# Fitting a Minibinder to a 2-Oxoglutarate Dehydrogenase E1 Domain

How can a helical protein cover exposed aromatic rings while also accommodating the charged and polar groups around them? That is the problem posed by this site on a bilaterian 2-oxoglutarate dehydrogenase E1 component/KDG C-terminal domain-containing protein.

Target sequence: MFQRIIPDSSVASQSPQNVKKVIFCSGKVYYDLKKAREDRKLENDITITRVEQISPFPYDLIKSECAKYPNAQLSWAQEEHKNQGPWFYVQPRFETALTGSRDVVYVGRPTAASPATGSKAQHLKELSHLLDDAMAL

Starting binder, 83 residues: SEEELAELIEREMRKLSKAILKFELKLEEKVENGEEDAREFFDREFLKHLDYLQRHIPKEVFPPVFALFESQMEILYQFFFEN

Folding the sequences together gives this model.
């Protein structure tokens, strides 16, 4: 069955008032985030919600998901550079869904002015840094 | 500097993305009301925004800003007119 978002099913979702961070993401980066959360033993502190359908943006489901976690920092994580993934599409729609009441923090690589070439080692280092920022409390 | 260029790109992309969201909301209203001029409205606003970008966005940052414009407008076109 297709779901426009996939809510977190971890133990953190069972105590939503205690959740410190909600990470929204789309695509394969979910698996890296899930593993990092497990490796760092943060399953009680961090939830991860997958946005499966960005367009049309699921305003109702995003509003409900954010309201479930009133004490959490809201964040969007993506593998792409800030200007090359969905961030600039989803950010104003998050703002609309939340009526400007809560900020969503970007997690990922900074804006790239031009295409960068790099080694496999550099890409892994950048991913590791992304995961550090995502899991930071 | 590269940092100043990145900040300019971010500023222009944020402004453009907000303008496109406002356009999407107007387009949604036209389609919901059954207005037959919705495709003409889309075409007109596409050209209007393109003209703005060509006139006002510095050439150093035009390619990434245009790519964002094209990508977001394509998303809207597919949703409203191609399902």
């Amino acid at each position: 069955m297709f779901q426009r978002i996939i809510p977190d099913s971890s133990v953190a979702s069972q105590s939503p008032q205690n959740v410190k961070k909600v990470i929204f993401c789309s695509g394969k980066v979910y698996y890296d985030l899930k593993k990092a959360r497990e490796d760092r033993k943060l399953e009680n502190d961090i939830t991860i919600t997958r946005v499966e359908q960005i367009s049309p943006f699921p305003y109702d489901l995003i509003k409900s998901e954010c309201a479930k976690y009133p004490n959490a920092q809201l964040s969007w994580a993506q593998e792409e550079h800030k200007n090359q993934g969905p961030w600039f599409y989803v950010q104003p729609r998050f703002e609309t869904a939340l009526t400007g009441s809560r900020d969503v923090v970007y997690v990922g690589r900074p804006t790239a002015a031009s295409p960068a070439t790099g080694s496999k080692a550099q890409h892994l280092k950048e991913l590791s840094h992304l995961l550090d920022d995502a899991m930071a409390l | 500097s590269e940092e100043e260029l990145a900040e300019l790109i971010e500023r222009e992309m944020r402004k453009l993305s907000k303008a496109i969201l406002k356009f999407e909301l107007k387009l949604e209203e036209k389609v919901e009301n059954g207005e037959e001029d919705a495709r003409e409205f889309f075409d007109r606003e596409f050209l209007k925004h393109l003209d703005y970008l060509q006139r006002h966005i510095p050439k150093e940052v035009f390619p990434p800003v245009f790519a964002l414009f094209e990508s977001q407008m394509e998303i809207l076109y597919q949703f409203f007119f191609e399902n």

The binder's helices 1 and 3 face the target. Each step makes one or more mutations in the parent sequence, meaning the best binder so far. All structures and binding outcomes here are computed, not measured.

## Contacts with target Y89, R93 and K82

Binder I75, on helix 3, rests against target Y89. Is it correct to say that I to G at position 75 outperforms the parent sequence? No, it is predicted to do far worse. G75 keeps no steady contact with the target. Glycine leaves the ring without its nonpolar partner and may also destabilize the helix.

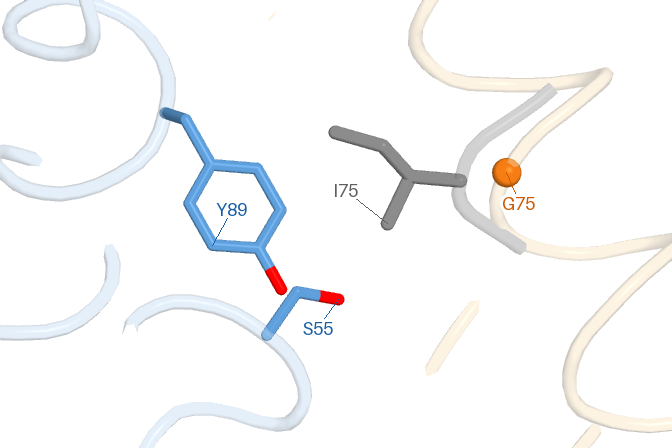
I to G at position 75 near target S55 and Y89, with the old side chain gray, the new one orange and target residues blue. In every panel, a dashed line is a polar contact in that particular model; a bond that most other predictions lack is treated as absent in the text.

Binder E24, on helix 1, forms a salt bridge with target R93. Is E to A at position 24 an upgrade or a downgrade? A large predicted downgrade. The model no longer places the binder with confidence. Alanine cannot pair with arginine, so the bridge probably helps anchor the helix.

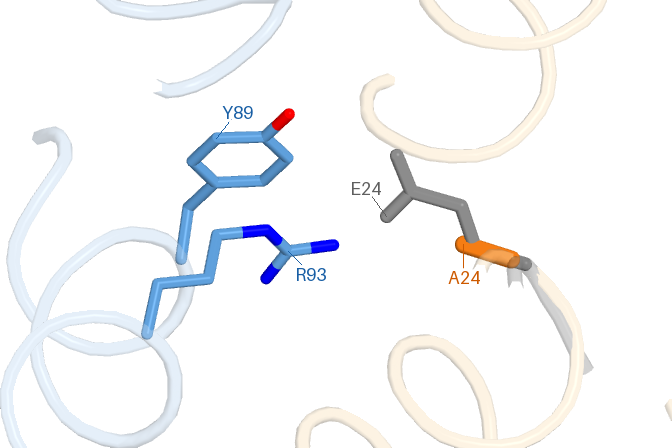
E to A at position 24, with target Y89 and R93.

Binder E10, on helix 1, lies against target K82, F88 and T111, making a salt bridge to the lysine and a hydrogen bond to the threonine. Would E to Y at position 10 mature affinity? No, predicted affinity erodes sharply. No reliable pose emerges, perhaps because tyrosine brings bulk and gives up the negative charge.

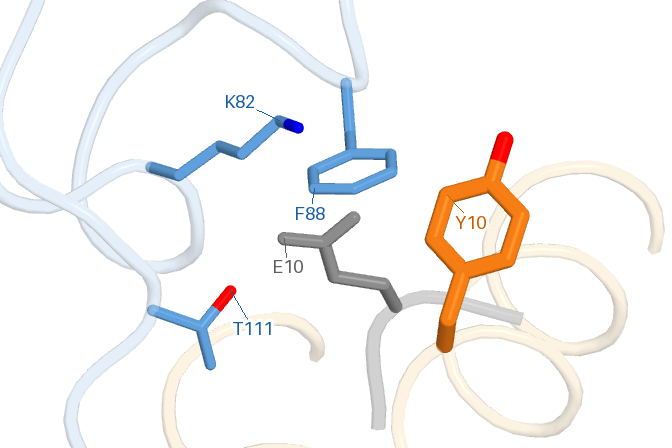
E to Y at position 10, with target K82, F88 and T111.

With E to K at position 10, replacing that same partner of target K82, does the binder hold on more tightly? Seemingly not; its modelled grip loosens greatly. The pose is again uncertain. A positive charge facing the target's lysine would plausibly turn attraction into repulsion.

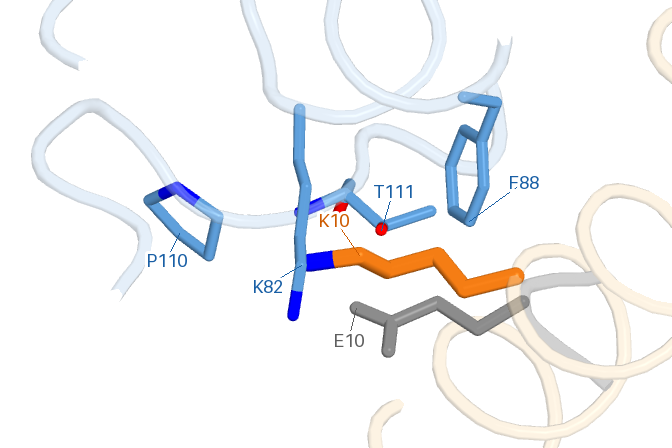
E to K at position 10, laid onto the parent's pose, with target K82, F88, P110 and T111.

Is binding preserved, improved or reduced by W in place of I at position 75, the contact with target Y89? Greatly reduced, by prediction. W75 still meets Y89 and also reaches target S55, so lost contact is not the explanation. Since glycine fares badly too, the space may suit a medium-sized side chain.

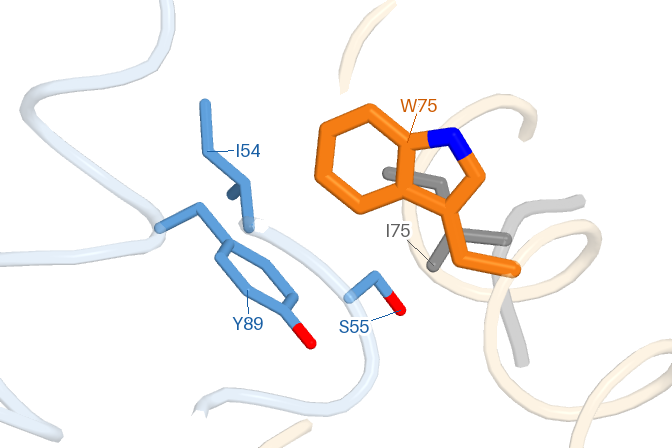
I to W at position 75, with target I54, S55 and Y89.

## Around target F88 and P92

On helix 1, binder R14 leans on target F88, and binder L21 on target P92 and R93. Is R to F at position 14, together with L to I at position 21, likely to harm binding? Yes, the predicted harm is severe. The complex has no dependable pose, and this step alone cannot divide the blame.

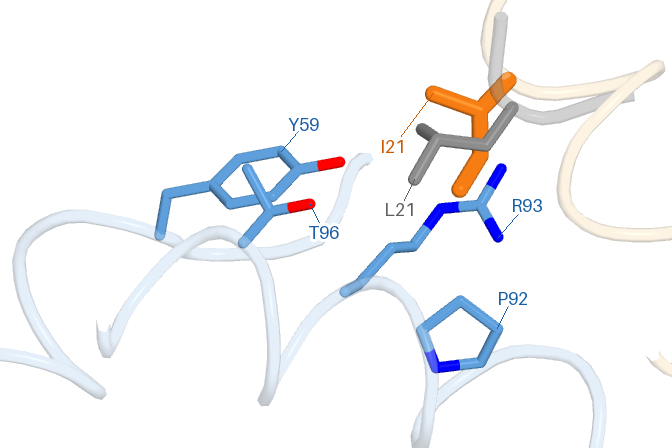
L to I at position 21, one of the paired mutations, with target Y59, P92, R93 and T96.

Binder E10 still touches target K82, F88 and T111. Is it correct to say that E to D at position 10 outperforms the parent sequence? Yes, it is predicted to bind better, and it becomes the parent sequence. D10 keeps the salt bridge, the hydrogen bond and the contact with F88. A shorter acid may pay less for being held still, though the contacts themselves do not explain the gain.

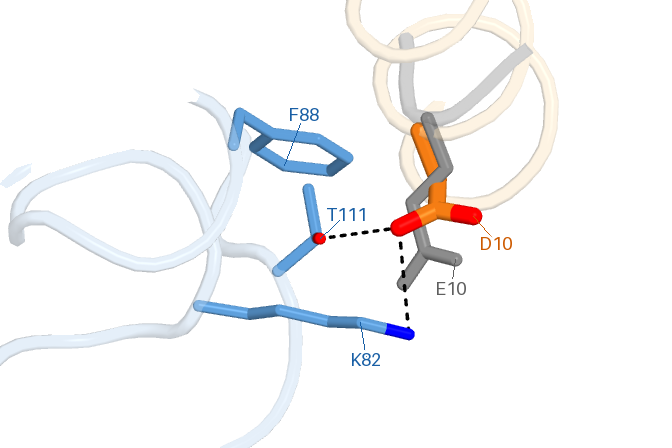
E to D at position 10, with target K82, F88 and T111.

Binder L21 sits against target P92 and R93. Taken alone, is L to I at position 21 an upgrade or a downgrade? A steep downgrade in the prediction. I21 touches the same residues, so the contacts give no reason. Branching next to the backbone may spoil the fit or strain the helix. This mutation could account for the earlier pair's loss, leaving the effect of phenylalanine at 14 unknown.

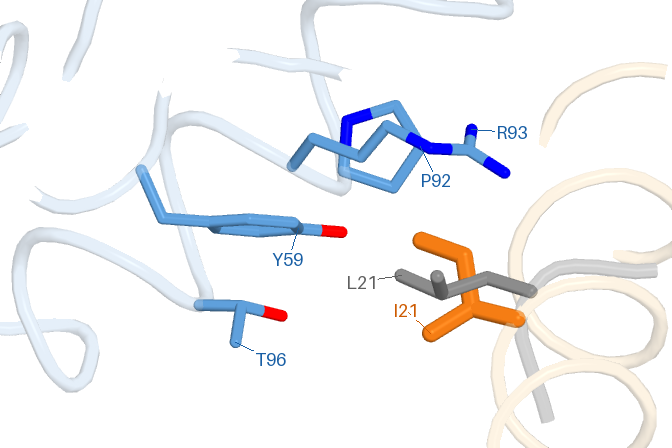
L to I at position 21 alone, with target Y59, P92, R93 and T96.

Binder L68, on helix 3, presses on target F88. Would L to I at position 68 mature affinity? No, computed affinity falls steeply. I68 only grazes target N83 and Q84. Elsewhere, binder D10 loses its contact with target F88, M13 with N83, and I75 with Y89. The altered branching seems to unsettle the wider interface.

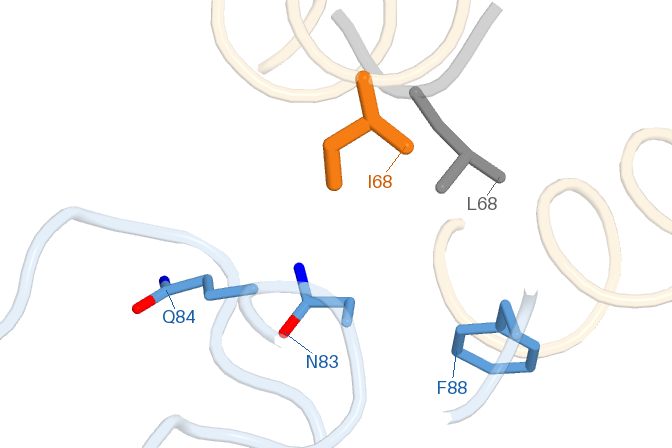
L to I at position 68, with target N83, Q84 and F88.

## Charged partners and neighboring packing

Binder D10 pairs with target K82, touches F88 and hydrogen-bonds to T111. Does D to T at position 10 give a tighter hold? Seemingly not; the modelled grip loosens. T10 retains the ring contact and hydrogen bond but lacks the salt bridge, suggesting that the charge itself contributes.

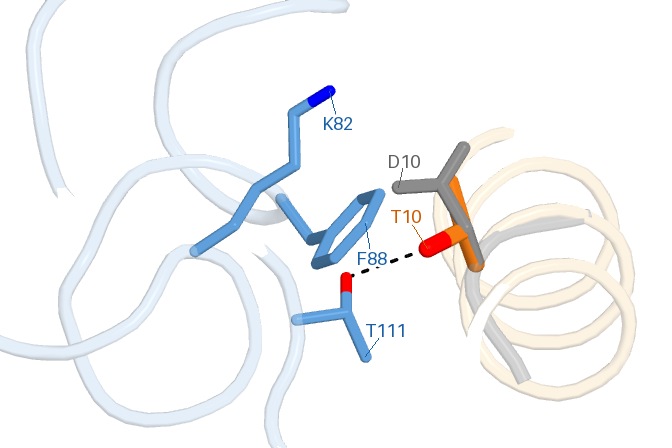
D to T at position 10, with target K82, F88 and T111.

In the parent sequence, K18 on helix 1 forms a salt bridge with target E95, as E24 does with target R93. Is binding preserved, improved or reduced by K to R at position 18 plus E to Y at position 24? Heavily reduced, in the model. The binder's placement becomes uncertain. Arginine keeps the charge at 18, so losing the acid at 24 is the likelier cause, although neither mutation is isolated.

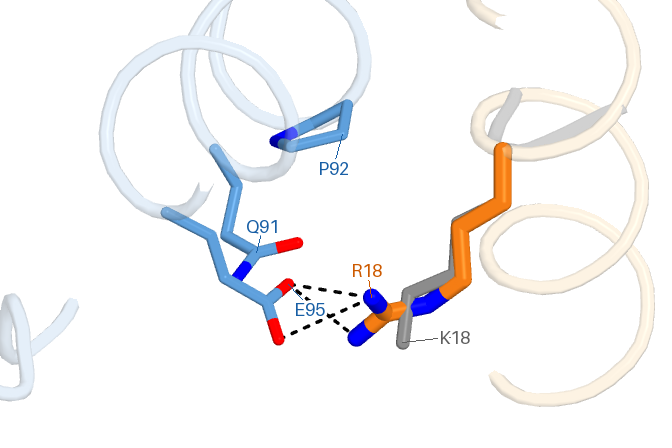
K to R at position 18, one of the paired mutations, with target Q91, P92 and E95.

Is L to V at position 68, the helix 3 contact with target F88, likely to be harmful? Yes, it is predicted to be very harmful. V68 merely brushes target N83, while binder M13 loses contact with that residue and binder I75 loses target Y89. Like isoleucine, valine branches next to the backbone and apparently cannot reach the ring as leucine does.

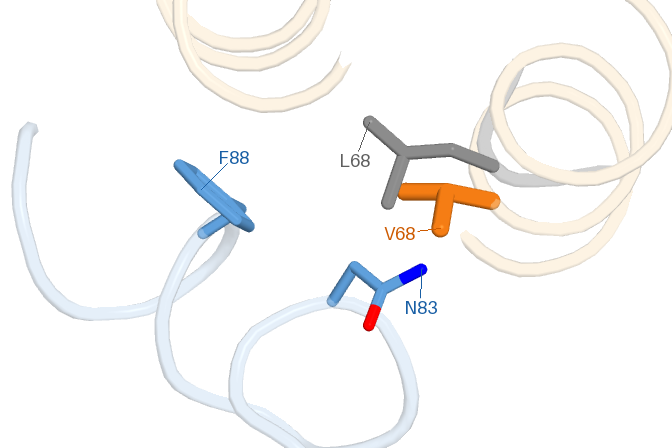
L to V at position 68, with target N83 and F88.

Binder D10 and E24 pair with target K82 and R93, respectively. Is it correct to say that D to G at position 10 plus E to L at position 24 outperforms the parent sequence? No, it is expected to fall far short. No trustworthy pose results. Removing both acids fits the earlier losses at each position, but their separate shares here are unknown.

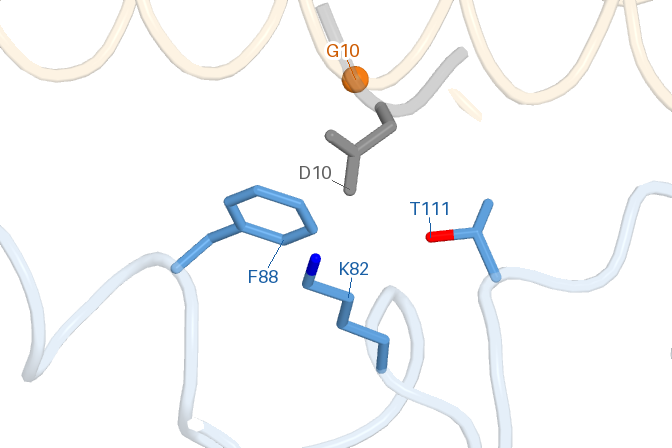
D to G at position 10, one of the paired mutations, laid onto the parent's pose with target K82, F88 and T111.

## The target's loops and their surroundings

Binder F79, on helix 3, rests on target P56. Is F to Q at position 79 an upgrade or a downgrade? A predicted upgrade, and it is carried forward. Q79 stays against P56 and adds a hydrogen bond to target S55. Its amide probably suits this partly polar loop better than a phenyl ring does.

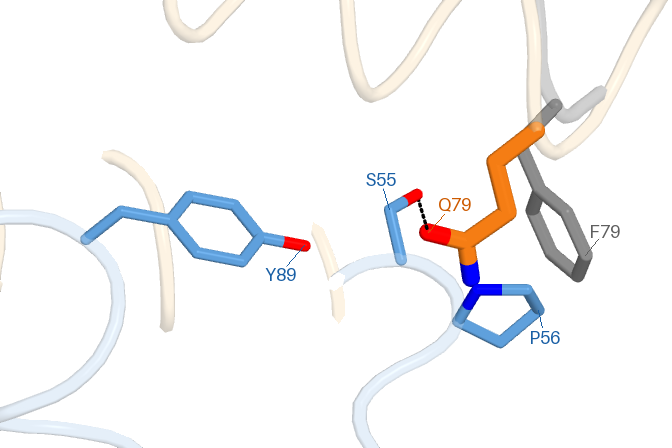
F to Q at position 79, with target S55, P56 and Y89.

Binder A6, early in helix 1, sits against target T111. Would A to T at position 6 mature affinity? No, predicted affinity stays about flat, and alanine remains. T6 makes only a glancing contact with T111, so the added hydroxyl seems to offer nothing useful.

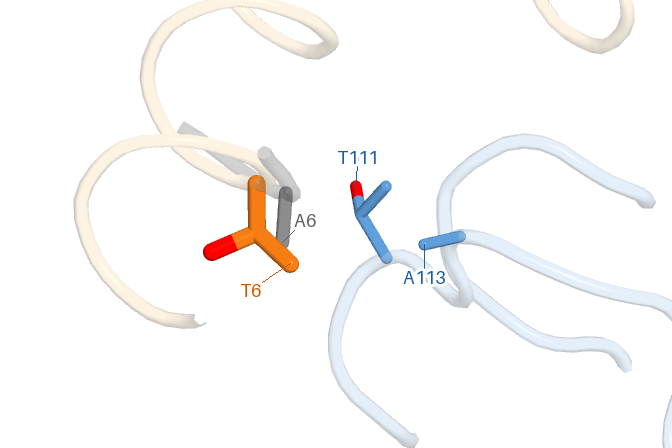
A to T at position 6, with target T111 and A113.

Binder D10 still engages target K82, F88 and T111. Does D to E at position 10, restoring the original residue, tighten the hold? Seemingly not; the modelled grip stays similar, and D10 is kept. E10 makes the same salt bridge and hydrogen bond. Aspartate's earlier advantage does not recur now that binder Q79 is present, so charge appears to matter more dependably than length.

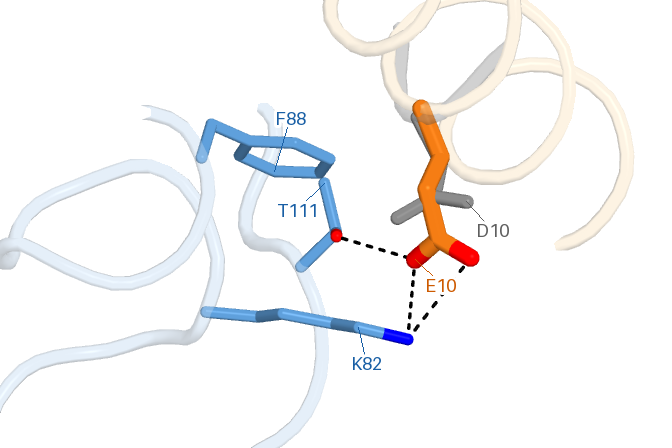
D to E at position 10, with target K82, F88 and T111.

On helix 1, binder M13 lies against target N83 and F88, while L25 has no steady target contact. Is binding preserved, improved or reduced by M to G at position 13 with L to F at position 25? Improved, by prediction, and both mutations enter the parent sequence. G13 scarcely meets F88, F25 reaches target Y59, and binder I9 and L68 gain contact with N83. The new aromatic contact may help, as may the room freed for closer packing, but neither mutation can be credited alone.

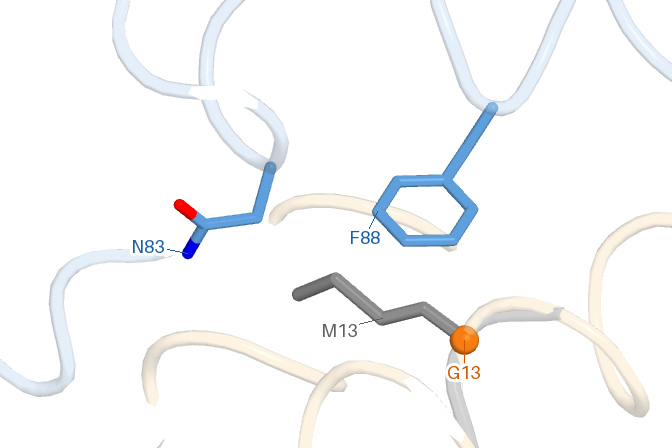
M to G at position 13, one of the paired mutations, with target N83 and F88.

Binder E2, at the start of helix 1, has no lasting target contact. Is E to S at position 2 likely to be harmful? No, it is predicted to be roughly neutral, and the parent sequence stands. S2 also makes no steady contact, as fits a position outside the interface.

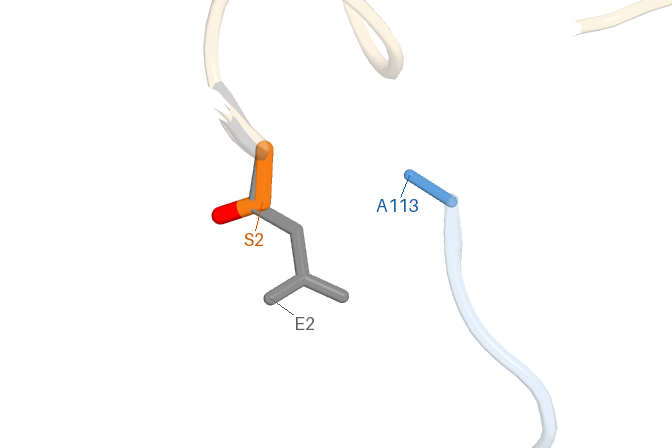
E to S at position 2, with target A113.

## What this target wants from a binder

The best design carries E to D at position 10, M to G at position 13, L to F at position 25 and F to Q at position 79. It is predicted to bind far better than the starting binder, with a confidently modelled interface.

Final sequence: SEEELAELIDREGRKLSKAILKFEFKLEEKVENGEEDAREFFDREFLKHLDYLQRHIPKEVFPPVFALFESQMEILYQQFFEN

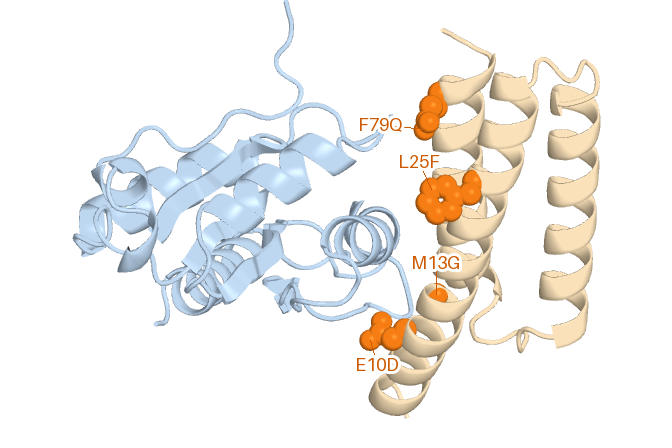
The final complex, with the target pale blue, the binder pale orange and side chains that differ from the start as orange spheres.

The predictions favor acids facing the target's positive charges: aspartate or glutamate at binder position 10 for target K82, and glutamate at 24 for target R93. They also favor precisely shaped nonpolar side chains, with leucine at 21 against target P92 and R93, leucine at 68 against target F88, and isoleucine at 75 against target Y89.

At the edges, they favor glutamine at 79 for target S55 and P56, and phenylalanine at 25 for target Y59, tested only alongside glycine at 13. Binder L5, I9, R14, S17 and Q72 also make contacts, but their individual importance is untested. Positions 2 and 6 tolerate the small polar replacements tried.

The predictions argue against removing either acid, reversing the charge at 10, or putting glycine or tryptophan at 75. They also warn against seemingly mild swaps for leucine: isoleucine at 21, and isoleucine or valine at 68.